Our target is a flavin reductase family protein from Actinomycetota. The site we are looking at is a patch of beta strands and their adjoining loops, where hydrophobic side chains lie among serines and acidic residues.

Here is the target's sequence: MSAVIEPGEFRRILGHWPSGVVVVTAMGSDGPVGMSCSSFTSVSLDPPLIGFFPAVTSATWPAIREAGRFTVNVLAHHHEELSRAFSQKGIDRFAAVPWHEGEAGPVIDDAAAWIACELYDELPAGDHTLVLGTVLALSAAEQSGPLVFHRGGYARLA

And here is our starting design, a three-helix minibinder of 66 residues: SNAGDYGIEGVEEAIRRLKLEKRQRELLEKEVRKFYEAIAAGDDWRAASIYHFLLMFLGFIAAAQQ

Predicted complex (target, then binder):
Amino acid sequence: MSAVIEPGEFRRILGHWPSGVVVVTAMGSDGPVGMSCSSFTSVSLDPPLIGFFPAVTSATWPAIREAGRFTVNVLAHHHEELSRAFSQKGIDRFAAVPWHEGEAGPVIDDAAAWIACELYDELPAGDHTLVLGTVLALSAAEQSGPLVFHRGGYARLA
Amino acid sequence: SNAGDYGIEGVEEAIRRLKLEKRQRELLEKEVRKFYEAIAAGDDWRAASIYHFLLMFLGFIAAAQQ
Repeated sequence: MSAVIEPGEFRRILGHWPSGVVVVTAMGSDGPVGMSCSSFTSVSLDPPLIGFFPAVTSATWPAIREAGRFTVNVLAHHHEELSRAFSQKGIDRFAAVPWHEGEAGPVIDDAAAWIACELYDELPAGDHTLVLGTVLALSAAEQSGPLVFHRGGYARLA
Repeated sequence: SNAGDYGIEGVEEAIRRLKLEKRQRELLEKEVRKFYEAIAAGDDWRAASIYHFLLMFLGFIAAAQQ
């Protein structure tokens, strides 16, 4: 089979692939929930599918799964602190961000784009899960630059 | 671009060598077929998007099977 790959080296090398940053949000039974993620990808145009890869240990993904619908909020260049907040435990993640309720859960008001989704499927992906969502609706704020994640840190386009 | 420029052979080899569950294999094989369709159609954006998905999904699976 393949060579042994050290987890730290895996992350370091793959970090050279720049990614956007999203916050996945849903309306849980006890109010809004959400998690930040840099593993977002398009999957299919027909049917219209997106994907992302929560860790199997995620405390938030089970609540999003239970909601059955979720919004992918593409973060803008000024959202580094927001991204960090949606990775922290023990805080009210929604206290400091303006949001409104959309058809698939909370929409962050100043997101660069949002994608309303319905849970389509989950597949094992090692110590992560591939989550597939069907796109119900989407929109973009045409004047926003993206937040970027690259080599373990946040950046923005020039 | 043609399929060789993307290194699709590495993806195909990973699909053959990894221990894949039925639904993982079905999705990966479907996406490889779509990749070749996009290449044949000259749809570079579509081909690159599919290739990126294949690498990401296979990467997570492979890391767990050391």

Every structure and binding effect here is computed by a model, not measured. Each trial makes one or two swaps in the parent sequence, meaning the best design so far. Swaps are always in the binder, and watch out for Phe53, because both chains have one.

We begin with Leu18Asp + Met56Gln, which is predicted to impair binding severely. Binder Leu18 sits in a loop with no lasting target contact, while Met56, on helix 3, rests against the target's Ser39 and Phe53. The variant can't be placed reliably on the target. A polar amide may be a poor substitute for methionine beside an aromatic ring, but losing the leucine could also disturb the binder's fold.

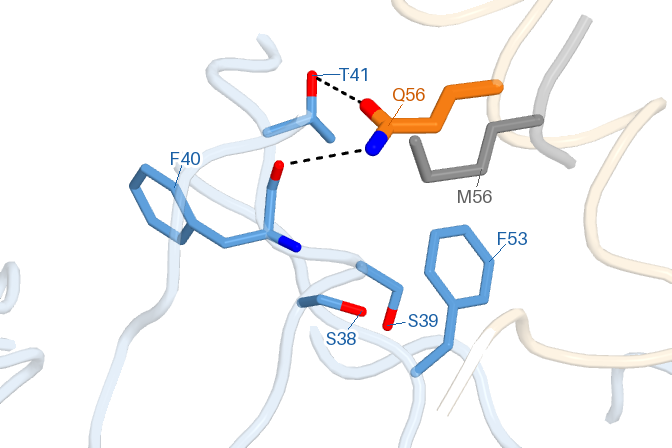
Met56Gln is shown with the old side chain in gray, the new one in orange, and target residues including Ser39, Thr41 and Phe53 in blue. Only one of the repeated predictions is pictured each time, with dashes for its possible hydrogen bonds; a bond that most other predictions lack is treated as absent in the text.

With Phe60Pro, the modelled interaction gets weaker. In the parent sequence, this helix 3 ring lies against target Phe53, Ala125 and His128; with proline, the binding arrangement becomes uncertain. Proline removes the ring and also lacks the backbone NH that a helix uses for hydrogen bonding, so either loss could be responsible.

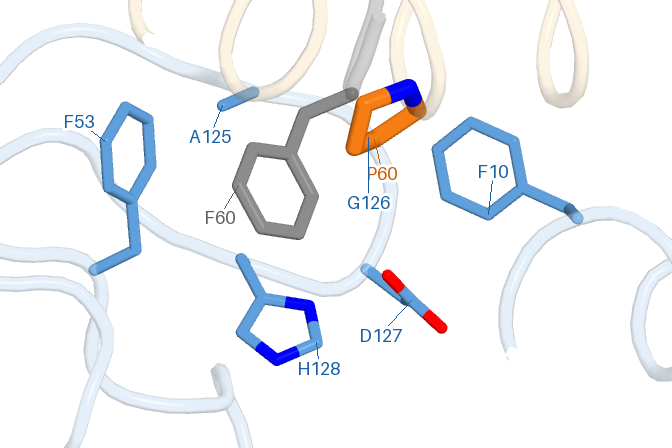
Phe60Pro appears with target residues including Phe53, Ala125 and His128.

The third trial, Arg17Gly + Phe60Tyr, is predicted to be tolerated, with no clear gain. Tyrosine keeps the same target partners as phenylalanine, suggesting that either ring fits. Meanwhile, helix 1 gives up Arg17's contact with target Met1, and binder Gln66 loses its hydrogen bond to the backbone of target Ile5. Those links to the target's N-terminus seem dispensable. We stay with the starting design.

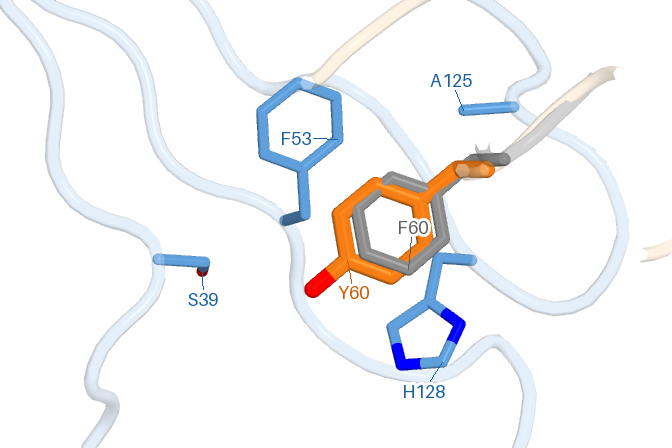
Here is Phe60Tyr beside target Ser39, Phe53, Ala125 and His128.

What about Phe53Trp + Met56Tyr? This pair is expected to hurt badly. On helix 3, the binder's Phe53 normally nestles against target Val43 and Leu130, and its Met56 against target Ser39 and Phe53. With both enlarged, no dependable complex emerges. Crowding is a reasonable guess, though we can't say which swap would cause it.

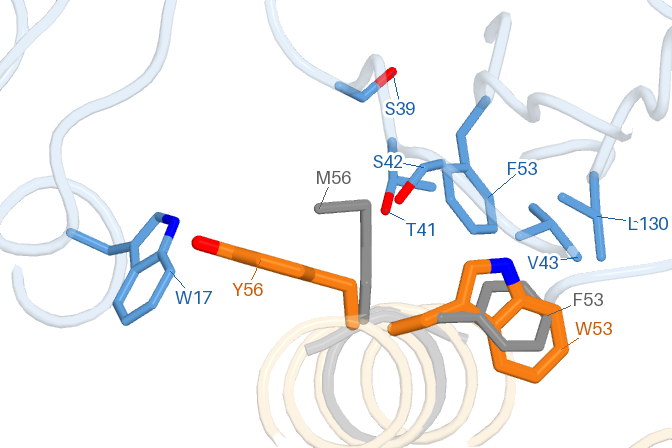
Phe53Trp + Met56Tyr is laid onto the earlier design's pose, near target Ser39, Val43, Phe53 and Leu130.

Next comes Phe57Tyr, and it is predicted to improve binding. The original helix 3 ring touches target Phe53, Leu123, Ala125 and Leu130. Tyrosine lets go of Leu123, keeps the others, and adds a hydrogen bond to the backbone of target Pro124. That bond is the likely benefit: a hydroxyl can satisfy an exposed backbone group while the ring still covers hydrophobic surface. This becomes the parent sequence.

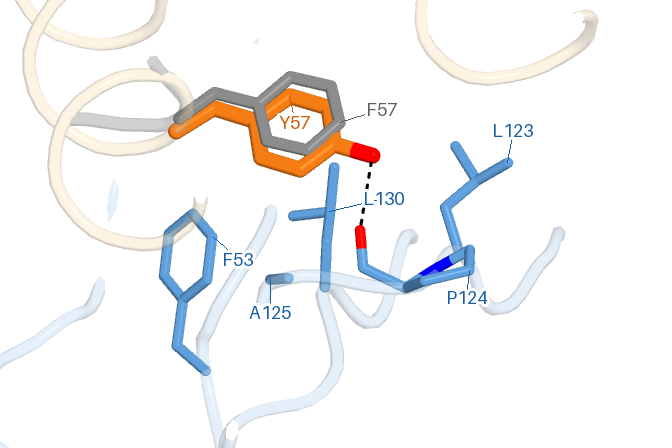
Phe57Tyr is drawn among target Phe53, Leu123, Pro124, Ala125 and Leu130.

On that background, Phe53Ile is predicted to be highly damaging. The binder's phenylalanine spans target Thr41, Val43 and Leu130, all on strands, whereas the isoleucine variant has no convincing placement. Being hydrophobic is apparently not enough here. Isoleucine is shorter and branches near the backbone, so it probably can't fill the space as a flat ring does.

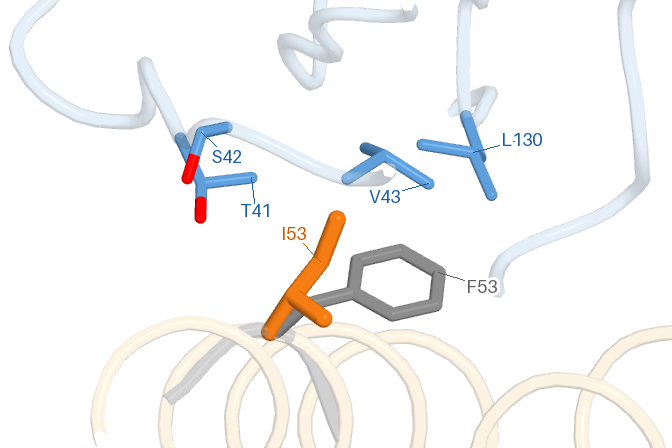
Phe53Ile is overlaid on the earlier design's pose, with target Thr41, Ser42, Val43 and Leu130.

In trial seven, Gly7Asp + Glu31Tyr, the modelled interaction gets stronger. Binder position 7 is in a loop and has no regular target partner before or after. On helix 2, Glu31 only grazes target Val43, but Tyr31 settles against both Val43 and Ser44. A ring should suit a valine better than a carboxylate does, making the tyrosine the likelier contributor, although the pair doesn't isolate it. Both swaps are carried forward.

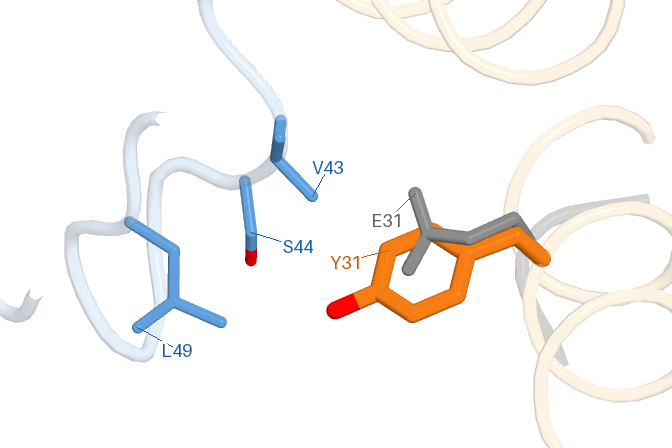
Glu31Tyr is seen with target Val43, Ser44 and Leu49.

Now take Met56Tyr + Phe60Gln, which is expected to hurt binding a great deal. In the parent sequence, these helix 3 neighbours share target Ser39 and Phe53, with Met56 also reaching target Thr41, and Phe60 reaching target Ala125 and His128. The variant's position is too uncertain to read contacts from. Extra bulk at 56, a polar group replacing the ring at 60, or both could spoil the fit.

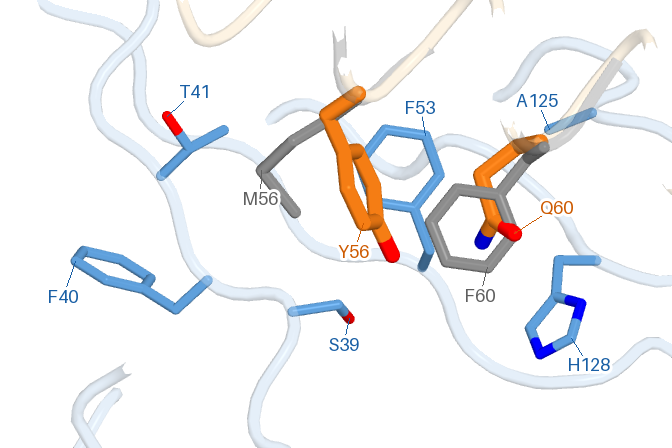
Met56Tyr + Phe60Gln is placed on the earlier design's pose, alongside target Ser39, Thr41, Phe53, Ala125 and His128.

Phe60Leu + Ala63Lys, both on helix 3, is predicted to impair binding. Leucine still meets target Phe53, Ala125 and His128, though no longer Ser39, and lysine touches target Phe10 as alanine did. Over on helix 2, binder Arg23 loses its hydrogen bond to the backbone of target Glu122, and binder Gln24 and Leu27 stop leaning on target Pro124 and Leu123. Perhaps the swaps shift how the whole binder sits. The parent sequence stands.

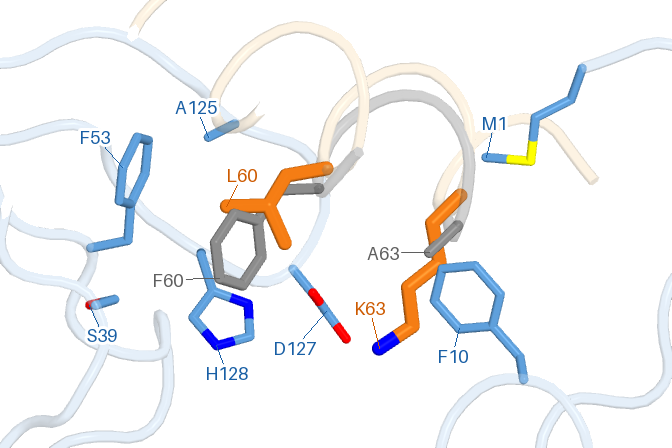
Phe60Leu + Ala63Lys is shown with target residues including Phe10, Ser39, Phe53, Ala125 and His128.

Trial ten is Arg46Ser + His52Arg, and it is expected to help. Both are on helix 3. Arg46 has no persistent contact, and its replacement just brushes target Leu45. His52 lies against target Trp17, whereas Arg52 hydrogen-bonds to target Ser42, a natural partner for a long, flexible donor. Elsewhere, binder Leu27 picks up target Leu132 and binder Tyr31 gains a hydrogen bond to target Ser44, while binder Phe60 leaves target Ser39. The binder may be seating better on the strands, though neither swap can take sole credit. Both enter the parent sequence.

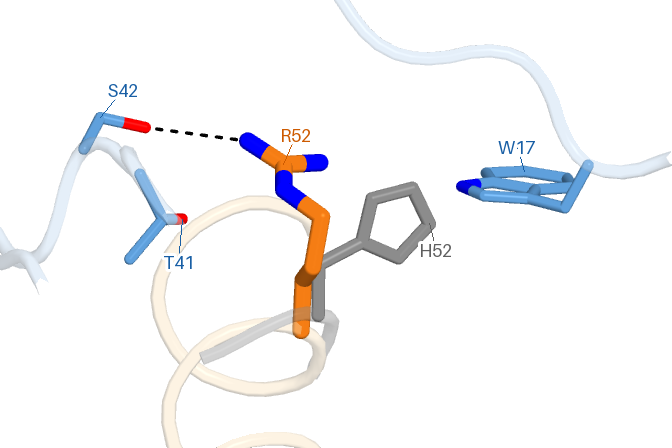
His52Arg appears beside target Trp17, Thr41 and Ser42.

With Lys34Met + Arg52Leu, the modelled interaction gets much weaker. Lys34, on helix 2, donates a hydrogen bond to the backbone of target Asp46; methionine can't, and only skims target Ser44. Leu52 trades the bond to target Ser42 for contact with target Trp17. Binder Leu27 also loses its packing, and binder Tyr31 its hydrogen bond. New contacts from binder Glu21 to target Pro124 and binder Ala63 to target Phe10 apparently don't compensate. This polar stretch of the target seems to prefer hydrogen-bonding partners.

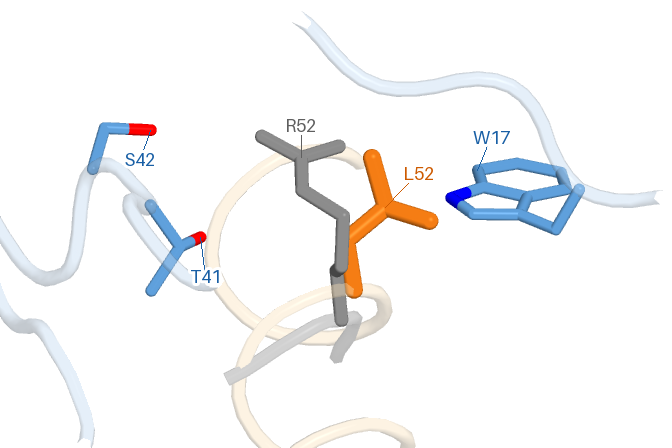
Arg52Leu is drawn with target Trp17, Thr41 and Ser42.

The single swap Lys22Pro leaves predicted binding about where it was. Neither residue engages the target in any sustained way. Position 22 is near the start of helix 2, where proline is generally easier to accommodate than deeper in a helix. The swap isn't kept.

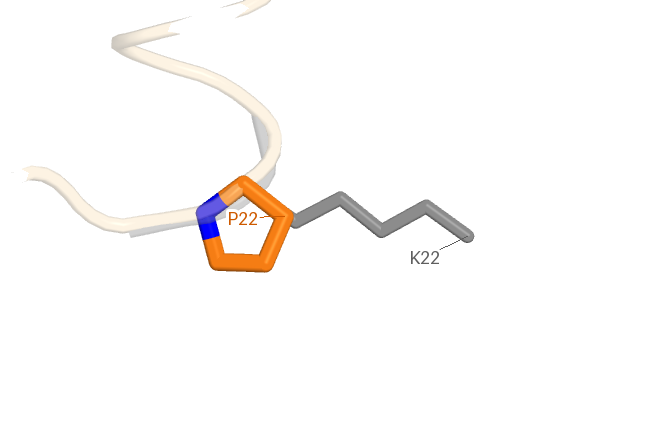
This is Lys22Pro, with no target residue near enough to draw.

Then we have Gly4Ser + Glu9Pro, expected neither to help nor to hurt. These binder positions, in the opening loop and helix 1, have no stable target contacts in either version, which probably explains the indifference. We keep the parent sequence.

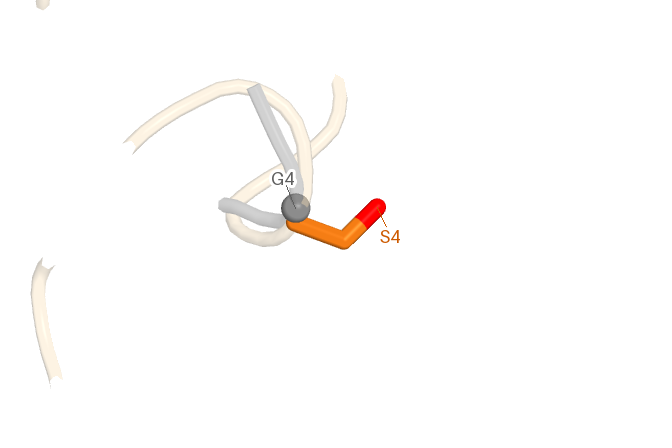
Gly4Ser is shown without target residues, since none lies close by.

Combining Gly4Ser + Lys22Pro is predicted to be neutral. The loop and helix 2 positions again stay out of steady contact with the target, and putting the swaps together reveals no hidden benefit. Neither is carried forward.

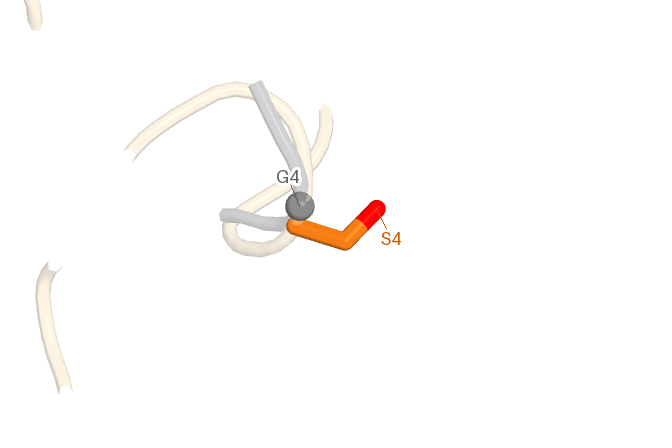
Gly4Ser is seen in this variant, again with no target residue in drawing range.

Trial fifteen, Gln24Asp + Tyr57Lys, is predicted to be very damaging. In the parent sequence, Gln24 on helix 2 and Tyr57 on helix 3 both hydrogen-bond to the backbone of target Pro124, and the tyrosine covers target Phe53, Ala125 and Leu130. The variant yields no trustworthy arrangement. Aspartate lacks glutamine's donor group, and lysine would bring charge onto a hydrophobic patch, so both are plausible causes.

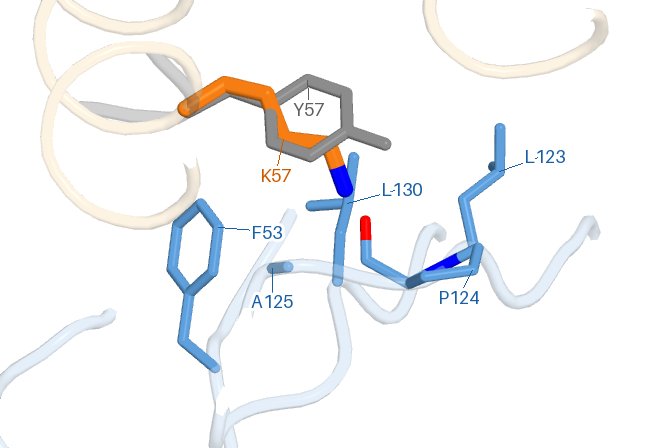
Tyr57Lys is superimposed on the earlier design's pose, with target Phe53, Leu123, Pro124, Ala125 and Leu130.

Gln24Tyr, on its own, is predicted to impair binding sharply. The binder's glutamine lies against target Pro124 as well as bonding to its backbone, and with tyrosine the binder can't be positioned with any certainty. Here we can assign the effect to position 24. Presumably a slim, flexible amide fits this strand in a way that a bulky ring cannot.

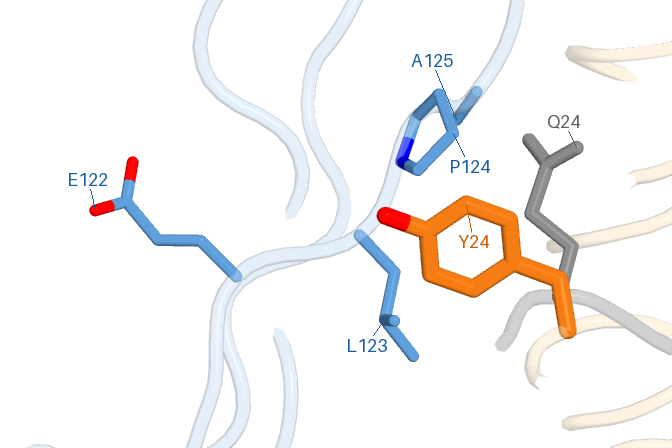
Gln24Tyr is pictured with target Glu122, Leu123, Pro124 and Ala125.

So the best design is the one from trial ten, carrying Gly7Asp + Glu31Tyr + Arg46Ser + His52Arg + Phe57Tyr. It is predicted to bind far better than the starting design, and its interface is modelled with confidence.

Here is its sequence: SNAGDYDIEGVEEAIRRLKLEKRQRELLEKYVRKFYEAIAAGDDWSAASIYRFLLMYLGFIAAAQQ

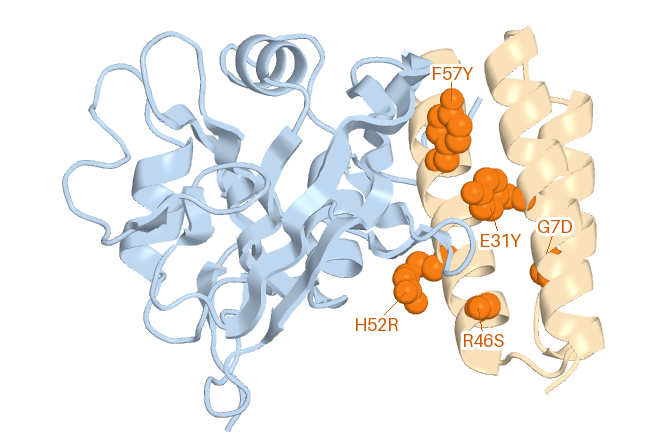
The whole final complex has the target in pale blue and the binder in pale orange, with side chains that differ from the start as orange spheres.

What, then, does this target want? The predictions favor an interface carried by helices 2 and 3, with a closely fitted hydrophobic centre. That means binder Phe53 over target Val43 and Leu130, and binder Met56, Tyr57 and a ring at 60 gathered around the target's Phe53. Position 60 appears to take phenylalanine or tyrosine, while 57 prefers tyrosine, which also reaches the backbone of target Pro124. The case for a slender methionine at 56 rests only on paired swaps.

Around that centre, the predictions favor side chains that can donate hydrogen bonds: binder Gln24 to target Pro124, Tyr31 to target Ser44, Lys34 to target Asp46, and Arg52 to target Ser42. Of these positions, only 24 is tested alone. The modelled interface also uses binder Arg23 in a salt bridge with target Asp121, Leu27 against target Leu123 and Leu132, and Trp45 and Ser49 around target Ser42, though no trial varies them.

The predictions argue against isoleucine at binder position 53, proline at 60 and tyrosine at 24. More tentatively, they argue against crowding the centre, replacing its side chains with amides or charges, or making the surrounding donors hydrophobic. Swaps at binder positions 4, 9 and 22, off the interface, are expected to change little.